Biochemist: The target is the outer membrane lipoprotein carrier protein LolA, from an unclassified Gilvimarinus.

Target sequence: MKWLSVCLLCLLCVNAWADASSSADNGPADGKWRNASSADDQKHLQSVAAQLANSLPVHGQMQQHKYMAILNEPLVSSGTFDLKTNGDLTWSVQEPFAVLYRIVDGTIMRTLEGEQTEITARKEPSVYGFFQIVGKLFDLQLKGLESFFTVQLPHSELDAQWQLRLLPNNKRLASAIAAIVVTGEQGRLHNVTVQEPNADYTRIQFQYAAQAEE

Starting minibinder sequence: MDPQDSFARVYAKLARRLREGGDPELLELFQELQNSDPSFAKFGLIFLAEEGDVDEDDIDEFLEEIERAYEDRKKRFIELAQELEEEEEEDDE

Predicted structure:
């Protein structure tokens, strides 16, 4: 296991953040967001990531709303999730119909009506990309996300609550994602909103069961 | 009748028809619209390119095909929703 994921964590410094923050200042003009550019911002983000990691394992309920600008109502699905300390994710959609996804060691398996299928990026890149984003946000591998996004913070935060806005850092990704807004509290992710340039967006909401005793 | 209100009714019938052993294509369209779209596909492919699994030149070709396929699936979804709305009107007689 000498060549896997070894050096991703150590390289990106305050310098990379400073450069990205200067290029992302043209975000929406609501004045709510600022680039995460300081050493204190870096410590804050690392603290959030540590709290998320220290809260594993977690399980609970999730709802997904897909808002399309041409529709009056979102497409809604809901179910449960289970995330183990080793990163294994079970994503069990229960409404409107049952679909089970299991992500183990990066392999995505879908079970639908008793039939199991492997999801690959070549065959189903959208499903693959969905779980790449969800997985990165749950353990908050910020260095992996910073390869694609500039991180923004709100101008002010409440004590336990945190928010992040992720802006694409390249034109290819910006053509598909306008922003991702993530909210949470301490070691728990609450909301993920993926905004598209065409006014469509996906919102994923999480509620948690009592922490497991293990 | 407001077309958006009609879509909400059709959405519930699509889900019911899928649970009752519906068309596999309808299931794929629903999953594509629910869990995945060009935004997630672009992220997934760009992520693979950063890991060296896909050539960057191939990514642009993939993204164009994914967008075409997604627009076609969205069009089909709307057509199916309209078709199911017409069936509902006939059944209410």
């Amino acid at each position: 296991m000498k060549w896997l994921s070894v050096c991703l964590l150590c390289l990106l410094c305050v310098n990379a953040w400073a450069d990205a923050s200067s290029s992302a200042d043209n975000g929406p003009a609501d004045g709510k967001w600022r680039n995460a550019s300081s050493a204190d911002d870096q410590k804050h983000l690392q603290s959030v990531a540590a709290q998320l990691a220290n809260s594993l394992p977690v399980h609970g309920q999730m709802q997904q709303h897909k808002y399309m600008a041409i529709l009056n109502e979102p497409l809604v699905s809901s179910g449960t999730f289970d995330l183990k300390t080793n990163g294994d994710l079970t994503w069990s959609v229960q409404e409107p119909f049952a679909v089970l996804y299991r992500i183990v060691d990066g392999t995505i398996m879908r079970t639908l009506e008793g039939e199991q299928t492997e999801i690959t990026a070549r065959k189903e890149p959208s499903v693959y990309g969905f779980f790449q984003i969800v997985g990165k946000l749950f353990d908050l591998q910020l260095k992996g996300l910073e390869s694609f996004f500039t991180v923004q913070l709100p101008h002010s935060e409440l004590d336990a609550q945190w928010q992040l806005r992720l802006l694409p850092n390249n034109k290819r990704l910006a053509s598909a994602i306008a922003a991702i807004v993530v909210t949470g509290e301490q070691g728990r992710l609450h909301n993920v909103t993926v905004q598209e340039p065409n006014a469509d967006y996906t919102r994923i909401q999480f509620q948690y069961a009592a922490q497991a005793e293990e | 009748m407001d077309p958006q209100d009609s879509f909400a009714r059709v959405y519930a019938k699509l889900a019911r028809r899928l649970r009752e052993g519906g068309d596999p294509e309808l299931l794929e369209l629903f999953q594509e619209l629910q869990n995945s779209d060009p935004s997630f596909a672009k992220f997934g492919l760009i992520f693979l390119a950063e890991e060296g699994d896909v050539d960057e030149d191939d990514i642009d070709e993939f993204l164009e095909e994914i967008e075409r396929a997604y627009e076609d699936r969205k069009k089909r979804f709307i057509e199916l929703a309209q078709e199911l709305e017409e069936e509902e009107e006939e059944d209410d007689e």

All structures and binding effects discussed here are computed, not measured.

True or false: p.Tyr11Asn/p.Ser39Leu would boost the binder's affinity for LolA.

Structural biologist: False; predicted affinity stays about level. Helix 1 loses an aromatic ring and helix 3 gains a hydrophobic side chain, but neither version can be placed reliably on the target. The starting design remains our baseline.

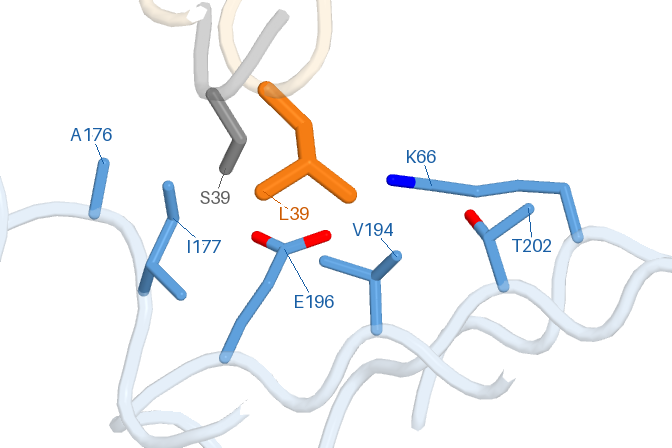
The p.Ser39Leu site, with the old side chain gray, the new one orange, and target residues including Ala176, Ile177 and Glu196 blue. The close-ups each come from a single predicted structure, whose polar contacts are dashed; the text counts only contacts that most of the models share.

Biochemist: p.Leu18Phe/p.Ala41Arg: keep or toss, binding-wise?

Structural biologist: Toss; modelled binding worsens. This adds bulk to helix 1 and a long, positive side chain to helix 3. With no dependable binding mode, contacts can't explain the decline.

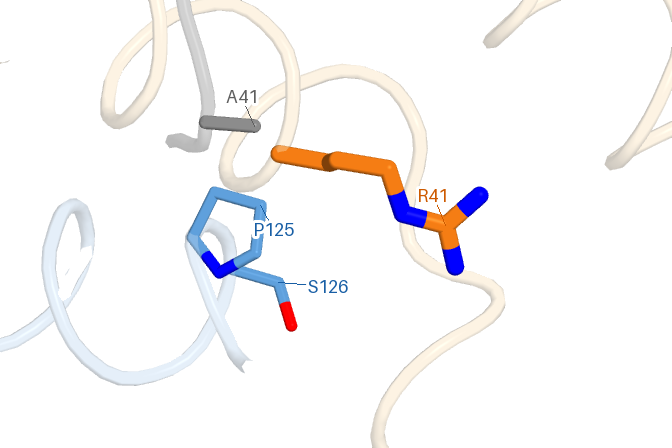
The p.Ala41Arg substitution with target Pro125 and Ser126.

Biochemist: Does the p.Gln4Leu/p.Tyr11His candidate retain less affinity than the baseline?

Structural biologist: No, it is predicted to retain about the same. With leucine in the opening loop and a smaller ring in helix 1, its placement is still uncertain, and neither substitution is kept.

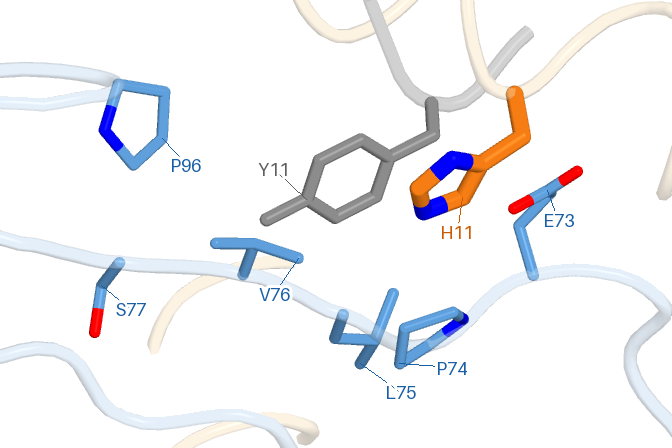
The p.Tyr11His substitution with target Leu75, Val76 and Pro96.

Biochemist: With p.Phe43Leu/p.Tyr70Gln, would you call the result a stronger or weaker binder?

Structural biologist: Neither; computed binding is comparable. Helices 3 and 4 each lose an aromatic ring, and no clear arrangement on LolA emerges. The baseline stands.

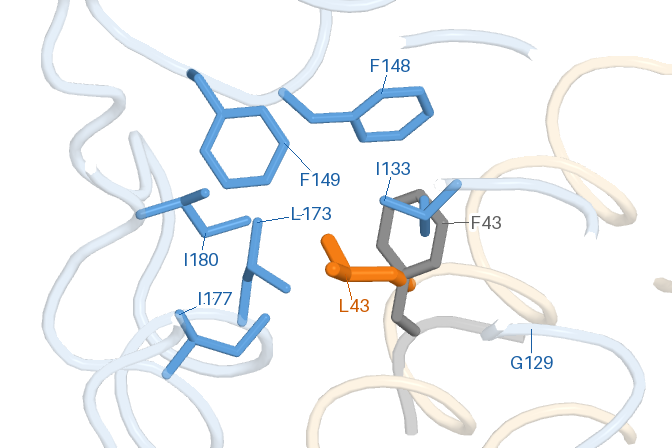
The p.Phe43Leu site amid target Ile133, Phe148, Phe149 and Leu173.

Biochemist: True or false: p.Asn35Tyr would boost affinity.

Structural biologist: True, predicted affinity goes up, and the binder now has a credible placement. Its Tyr35, in helix 2, hydrogen-bonds to target Gln64 and Trp91 and rests against Gln64, Val93 and Phe130. A large ring tipped with a hydroxyl probably suits this partly greasy, partly polar site better than a short amide. This becomes the baseline.

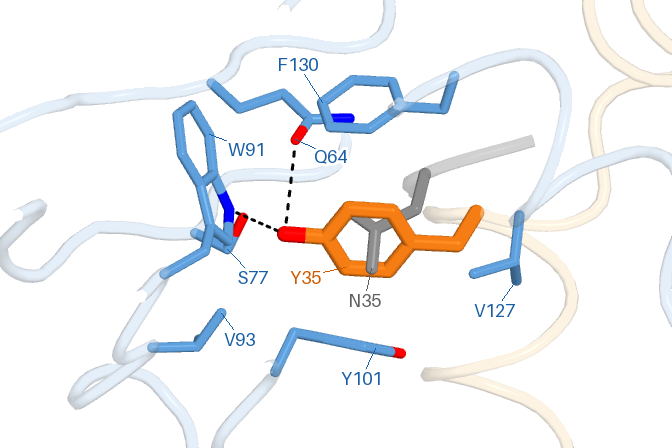
The p.Asn35Tyr site with target Gln64, Trp91, Val93 and Phe130.

Biochemist: p.Asp37Gln/p.Lys74Tyr: keep or toss?

Structural biologist: Toss; predicted binding worsens sharply. In the baseline, the binder's loop residue Asp37 forms a salt bridge with target Lys66, while Lys74 in helix 4 lies against target Met68 and Ile70. The candidate no longer settles convincingly. Losing the charge pair may matter, but either substitution could be responsible.

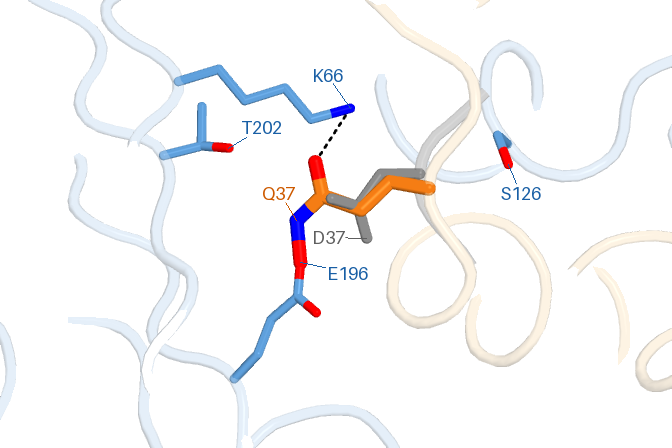
The p.Asp37Gln substitution with target Lys66, Ser126 and Glu196.

Biochemist: Does p.Ser39Pro retain less affinity than the baseline?

Structural biologist: Yes, it is predicted to retain less. Binder Ser39, early in helix 3, hydrogen-bonds to target Glu196 and the backbone of Ala176. Proline has neither a hydroxyl nor a backbone NH to donate, which may be why the placement becomes uncertain.

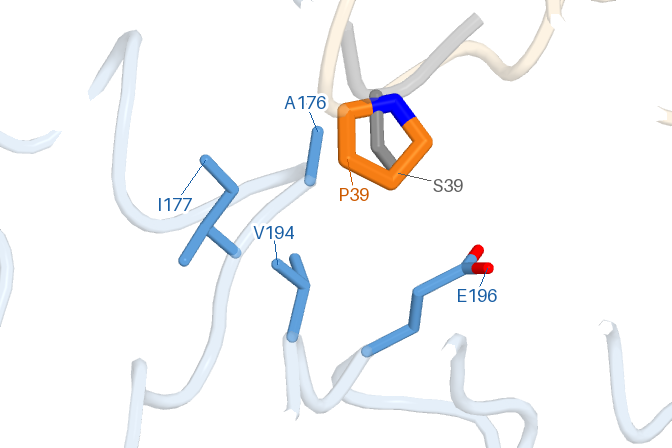
The p.Ser39Pro site with target Ala176, Ile177 and Glu196.

Biochemist: Would p.Phe30Leu/p.Gln34Gly make a stronger or weaker binder?

Structural biologist: Weaker, by prediction, and without a trustworthy placement. In helix 2, binder Phe30 ordinarily meets target Pro96 and Phe97, and binder Gln34 hydrogen-bonds to target Ser77. Trimming both plausibly costs contact, and glycine may loosen the helix.

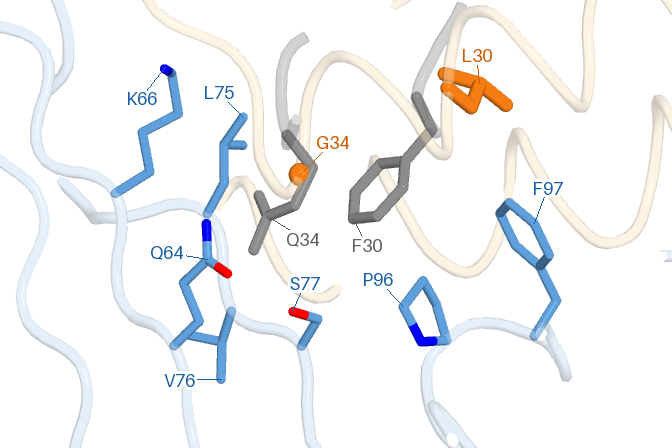
The p.Phe30Leu/p.Gln34Gly pair with target Ser77, Pro96 and Phe97.

Biochemist: True or false: p.Phe47Tyr/p.Asp53Glu would raise affinity.

Structural biologist: False; expected affinity stays about level. Either ring at position 47 in helix 3 touches target Tyr128, Lys136 and Phe148. The binder's loop residue Glu53 gains a backbone hydrogen bond to target Arg122, which aspartate only grazes, but no net benefit appears. The baseline is unchanged.

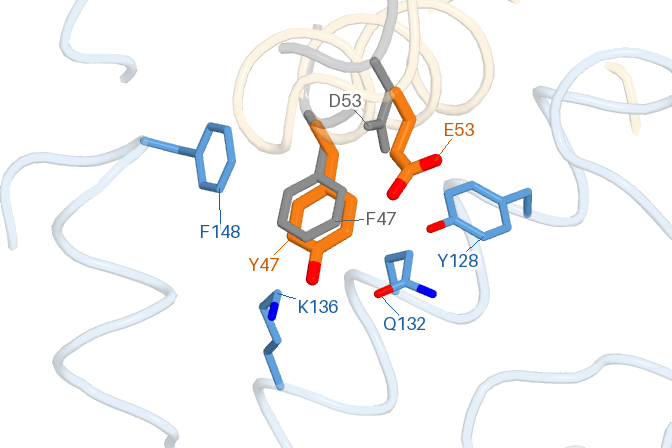
The p.Phe47Tyr/p.Asp53Glu pair with target Tyr128, Lys136 and Phe148.

Biochemist: Keep or toss p.Ser36Phe/p.Leu48Met?

Structural biologist: Keep; predicted binding improves greatly. The binder's loop residue Ser36 offers just a backbone hydrogen bond to target Ser126, whereas Phe36 nestles among target Tyr101, Val127, Phe130 and Phe131. In helix 3, position 48 trades target Ala121 and Tyr128 for Gln132, and the binder shifts. Filling that aromatic pocket seems the likelier cause, though neither substitution is seen alone. Both join the baseline.

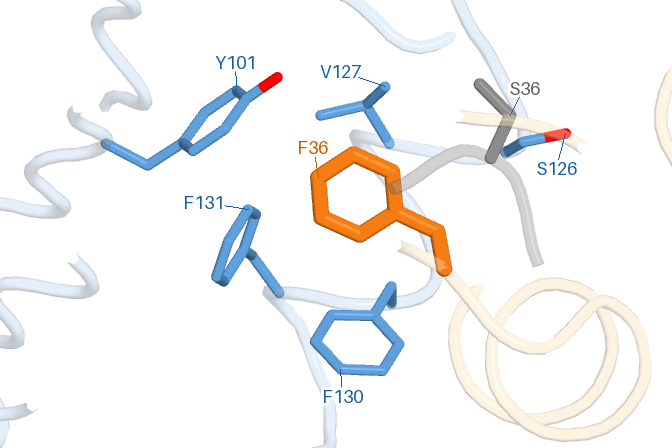
The p.Ser36Phe site, with the old binder laid onto the new pose, among target Tyr101, Val127, Phe130 and Phe131.

Biochemist: Does p.Ile46Tyr/p.Phe62Val retain less affinity than that baseline?

Structural biologist: Yes, far less in the prediction. Binder Tyr46 in helix 3 keeps isoleucine's contacts with target Arg172 and Leu173 and adds Phe148. In helix 4, however, Val62 loses phenylalanine's hold on target Ala121, Arg122 and Pro125, and the binder moves. Valine may be too short, although the bulkier tyrosine could contribute.

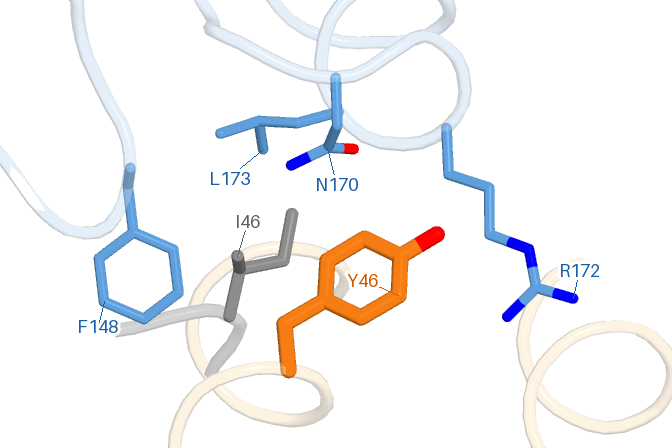
The p.Ile46Tyr substitution with target Phe148, Arg172 and Leu173.

Biochemist: Would you call p.Gln4Arg/p.Tyr11Gln stronger or weaker?

Structural biologist: Stronger, as modelled, so both carry forward. The contacts don't really explain why. Binder position 4 has no lasting partner either way, and Gln11 touches target Leu75 and Pro96 just as tyrosine does. Binder Phe77 gains contact with target Leu75, while some contacts elsewhere disappear.

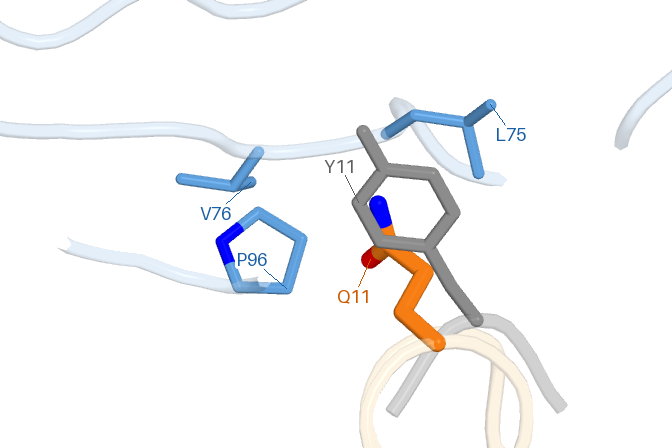
The p.Tyr11Gln site with target Leu75, Val76 and Pro96.

Biochemist: True or false: p.Asp37Gly/p.Gly44Ala would boost affinity.

Structural biologist: False; computed affinity falls steeply. Binder Asp37, despite sitting near the target's negative Glu196, pairs with target Lys66 and hydrogen-bonds to Thr202. Glycine gives up both interactions. In helix 3, Gly44 only skims target Gly129, Gln132 and Ile133, while Ala44 meets target Pro125 in a shifted complex. Perhaps the added methyl doesn't fit the original arrangement.

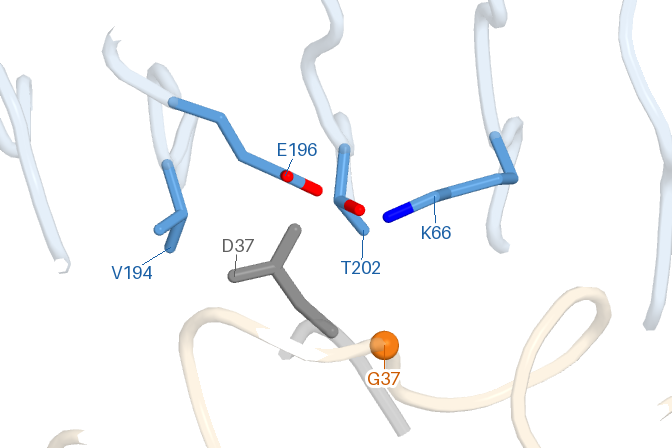
The p.Asp37Gly substitution with target Lys66, Glu196 and Thr202.

Biochemist: p.Ser39Pro/p.Phe40Tyr: keep or toss?

Structural biologist: Toss; modelled binding is much worse. Binder Phe40, in helix 3, occupies a hydrophobic pocket of target Phe130, Ile133, Leu137, Ile180, Val192 and Val194. Tyrosine loses touch with Leu137, Ile180 and Val192 as the binder repositions, perhaps because its hydroxyl is costly to bury. Binder Pro39 also forfeits serine's hydrogen bond to target Ala176.

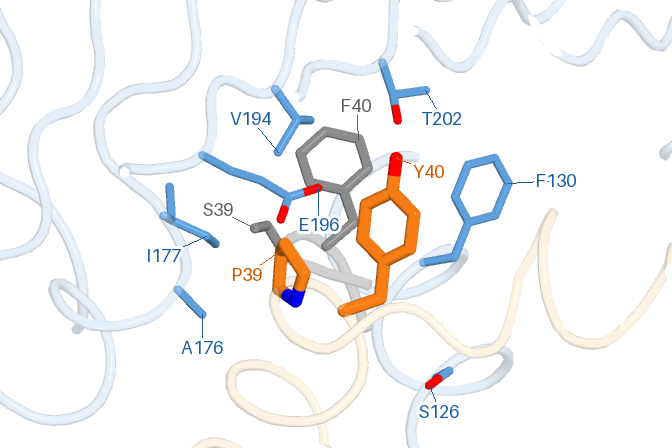
The p.Ser39Pro/p.Phe40Tyr pair with target Phe130, Ala176 and Val194.

Biochemist: Does p.Phe40Tyr/p.Ile46Glu retain less affinity than the baseline?

Structural biologist: Yes, it is expected to retain far less. Binder Tyr40 finds a hydrogen bond to target Thr202 but again loses part of the pocket. Binder Glu46 gains a salt bridge to target Arg172 while leaving Leu173. The new polar bonds apparently don't repay the lost hydrophobic contact.

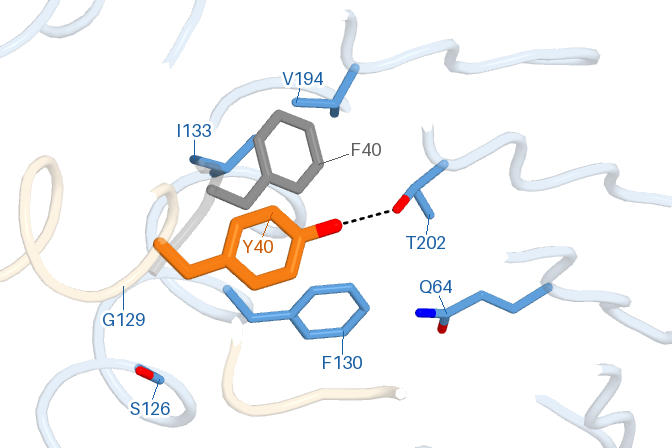
The p.Phe40Tyr site with target Phe130, Ile133 and Thr202.

Biochemist: Would p.Asp37Gly/p.Ala41Gly give a stronger or weaker binder?

Structural biologist: Weaker, in the prediction. Binder position 37 again loses its bonds to target Lys66 and Thr202, and position 41 loses the methyl resting against target Ser126 and Gly129. Every candidate replacing Asp37 fares worse, which suggests it matters, though each carries a second substitution.

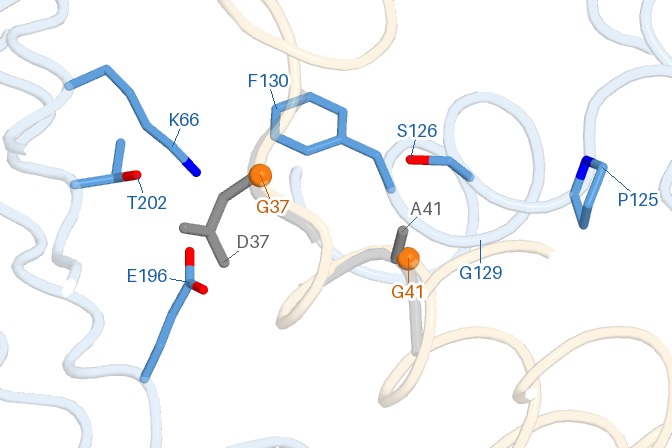
The p.Asp37Gly/p.Ala41Gly pair with target Lys66, Ser126, Gly129 and Thr202.

Biochemist: True or false: p.Gln34His/p.Phe40Tyr would increase affinity.

Structural biologist: False; predicted affinity goes down. Binder His34 keeps glutamine's contact with target Leu75 and adds Val76, Ser77 and Pro96. Binder Tyr40 reaches target Ile204 but loses Ile133, Leu137 and Ile180. Tyrosine again looks a poorer fit than phenylalanine, although that substitution never appears alone.

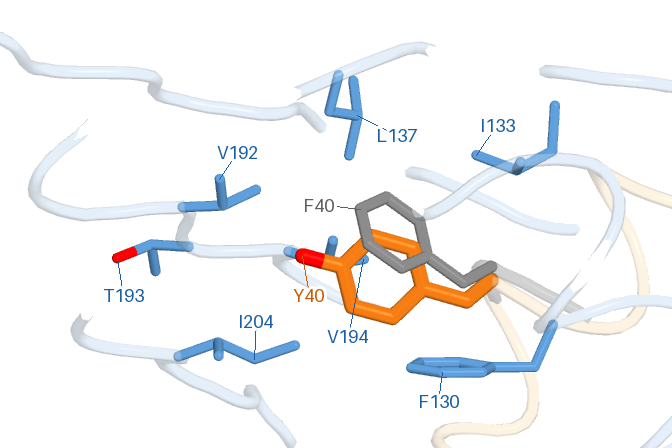
The p.Phe40Tyr substitution with target Phe130, Val192, Val194 and Ile204.

Biochemist: Which design comes out best overall?

Structural biologist: The one carrying p.Gln4Arg/p.Tyr11Gln/p.Asn35Tyr/p.Ser36Phe/p.Leu48Met. It is predicted to bind far better than the start, with a confidently modelled interface.

Its sequence is: MDPRDSFARVQAKLARRLREGGDPELLELFQELQYFDPSFAKFGLIFMAEEGDVDEDDIDEFLEEIERAYEDRKKRFIELAQELEEEEEEDDE

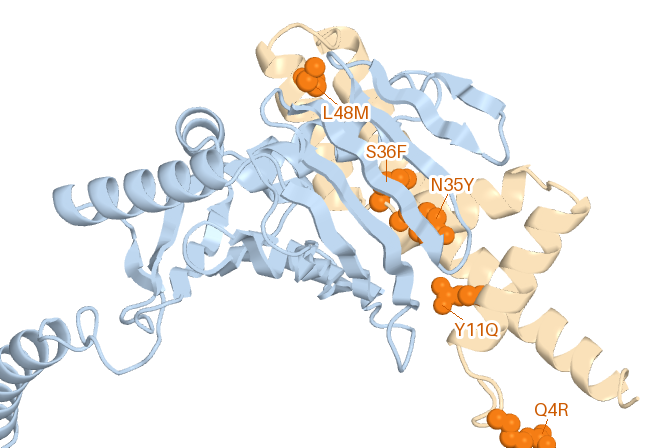
The whole final complex, with the target pale blue, the binder pale orange, and side chains that differ from the start as orange spheres.

Biochemist: So what does this target want from a binder?

Structural biologist: The predictions favor an aromatic core running from the end of helix 2 into helix 3. In the final complex, binder Tyr35 lies against target Val93 and Pro96 and hydrogen-bonds to the backbone of Phe97. Binder Phe36 and Phe40 fill hydrophobic pockets around target Phe130, while binder Phe43, Ile46 and Phe47 cover the patch around target Ile133, Phe148 and Leu173. On the flanks, binder Phe30 meets target Phe97, and binder Phe62 meets target Pro125.

They also favor short polar side chains beside that core: binder Asp37 for target Lys66, and binder Ser39 for the backbone of target Ala176. Acidic residues in helix 4 pair with target Arg122 and Arg172, and binder Lys74 with target Asp200, though no candidate isolates those pairings.

The predictions argue against proline at binder position 39. Less certainly, because the substitutions come in pairs, they disfavor tyrosine at 40, replacing Asp37 or Ile46, and shrinking Phe30 or Phe62. An extra hydrogen bond or salt bridge seems a poor trade here when it costs hydrophobic fit.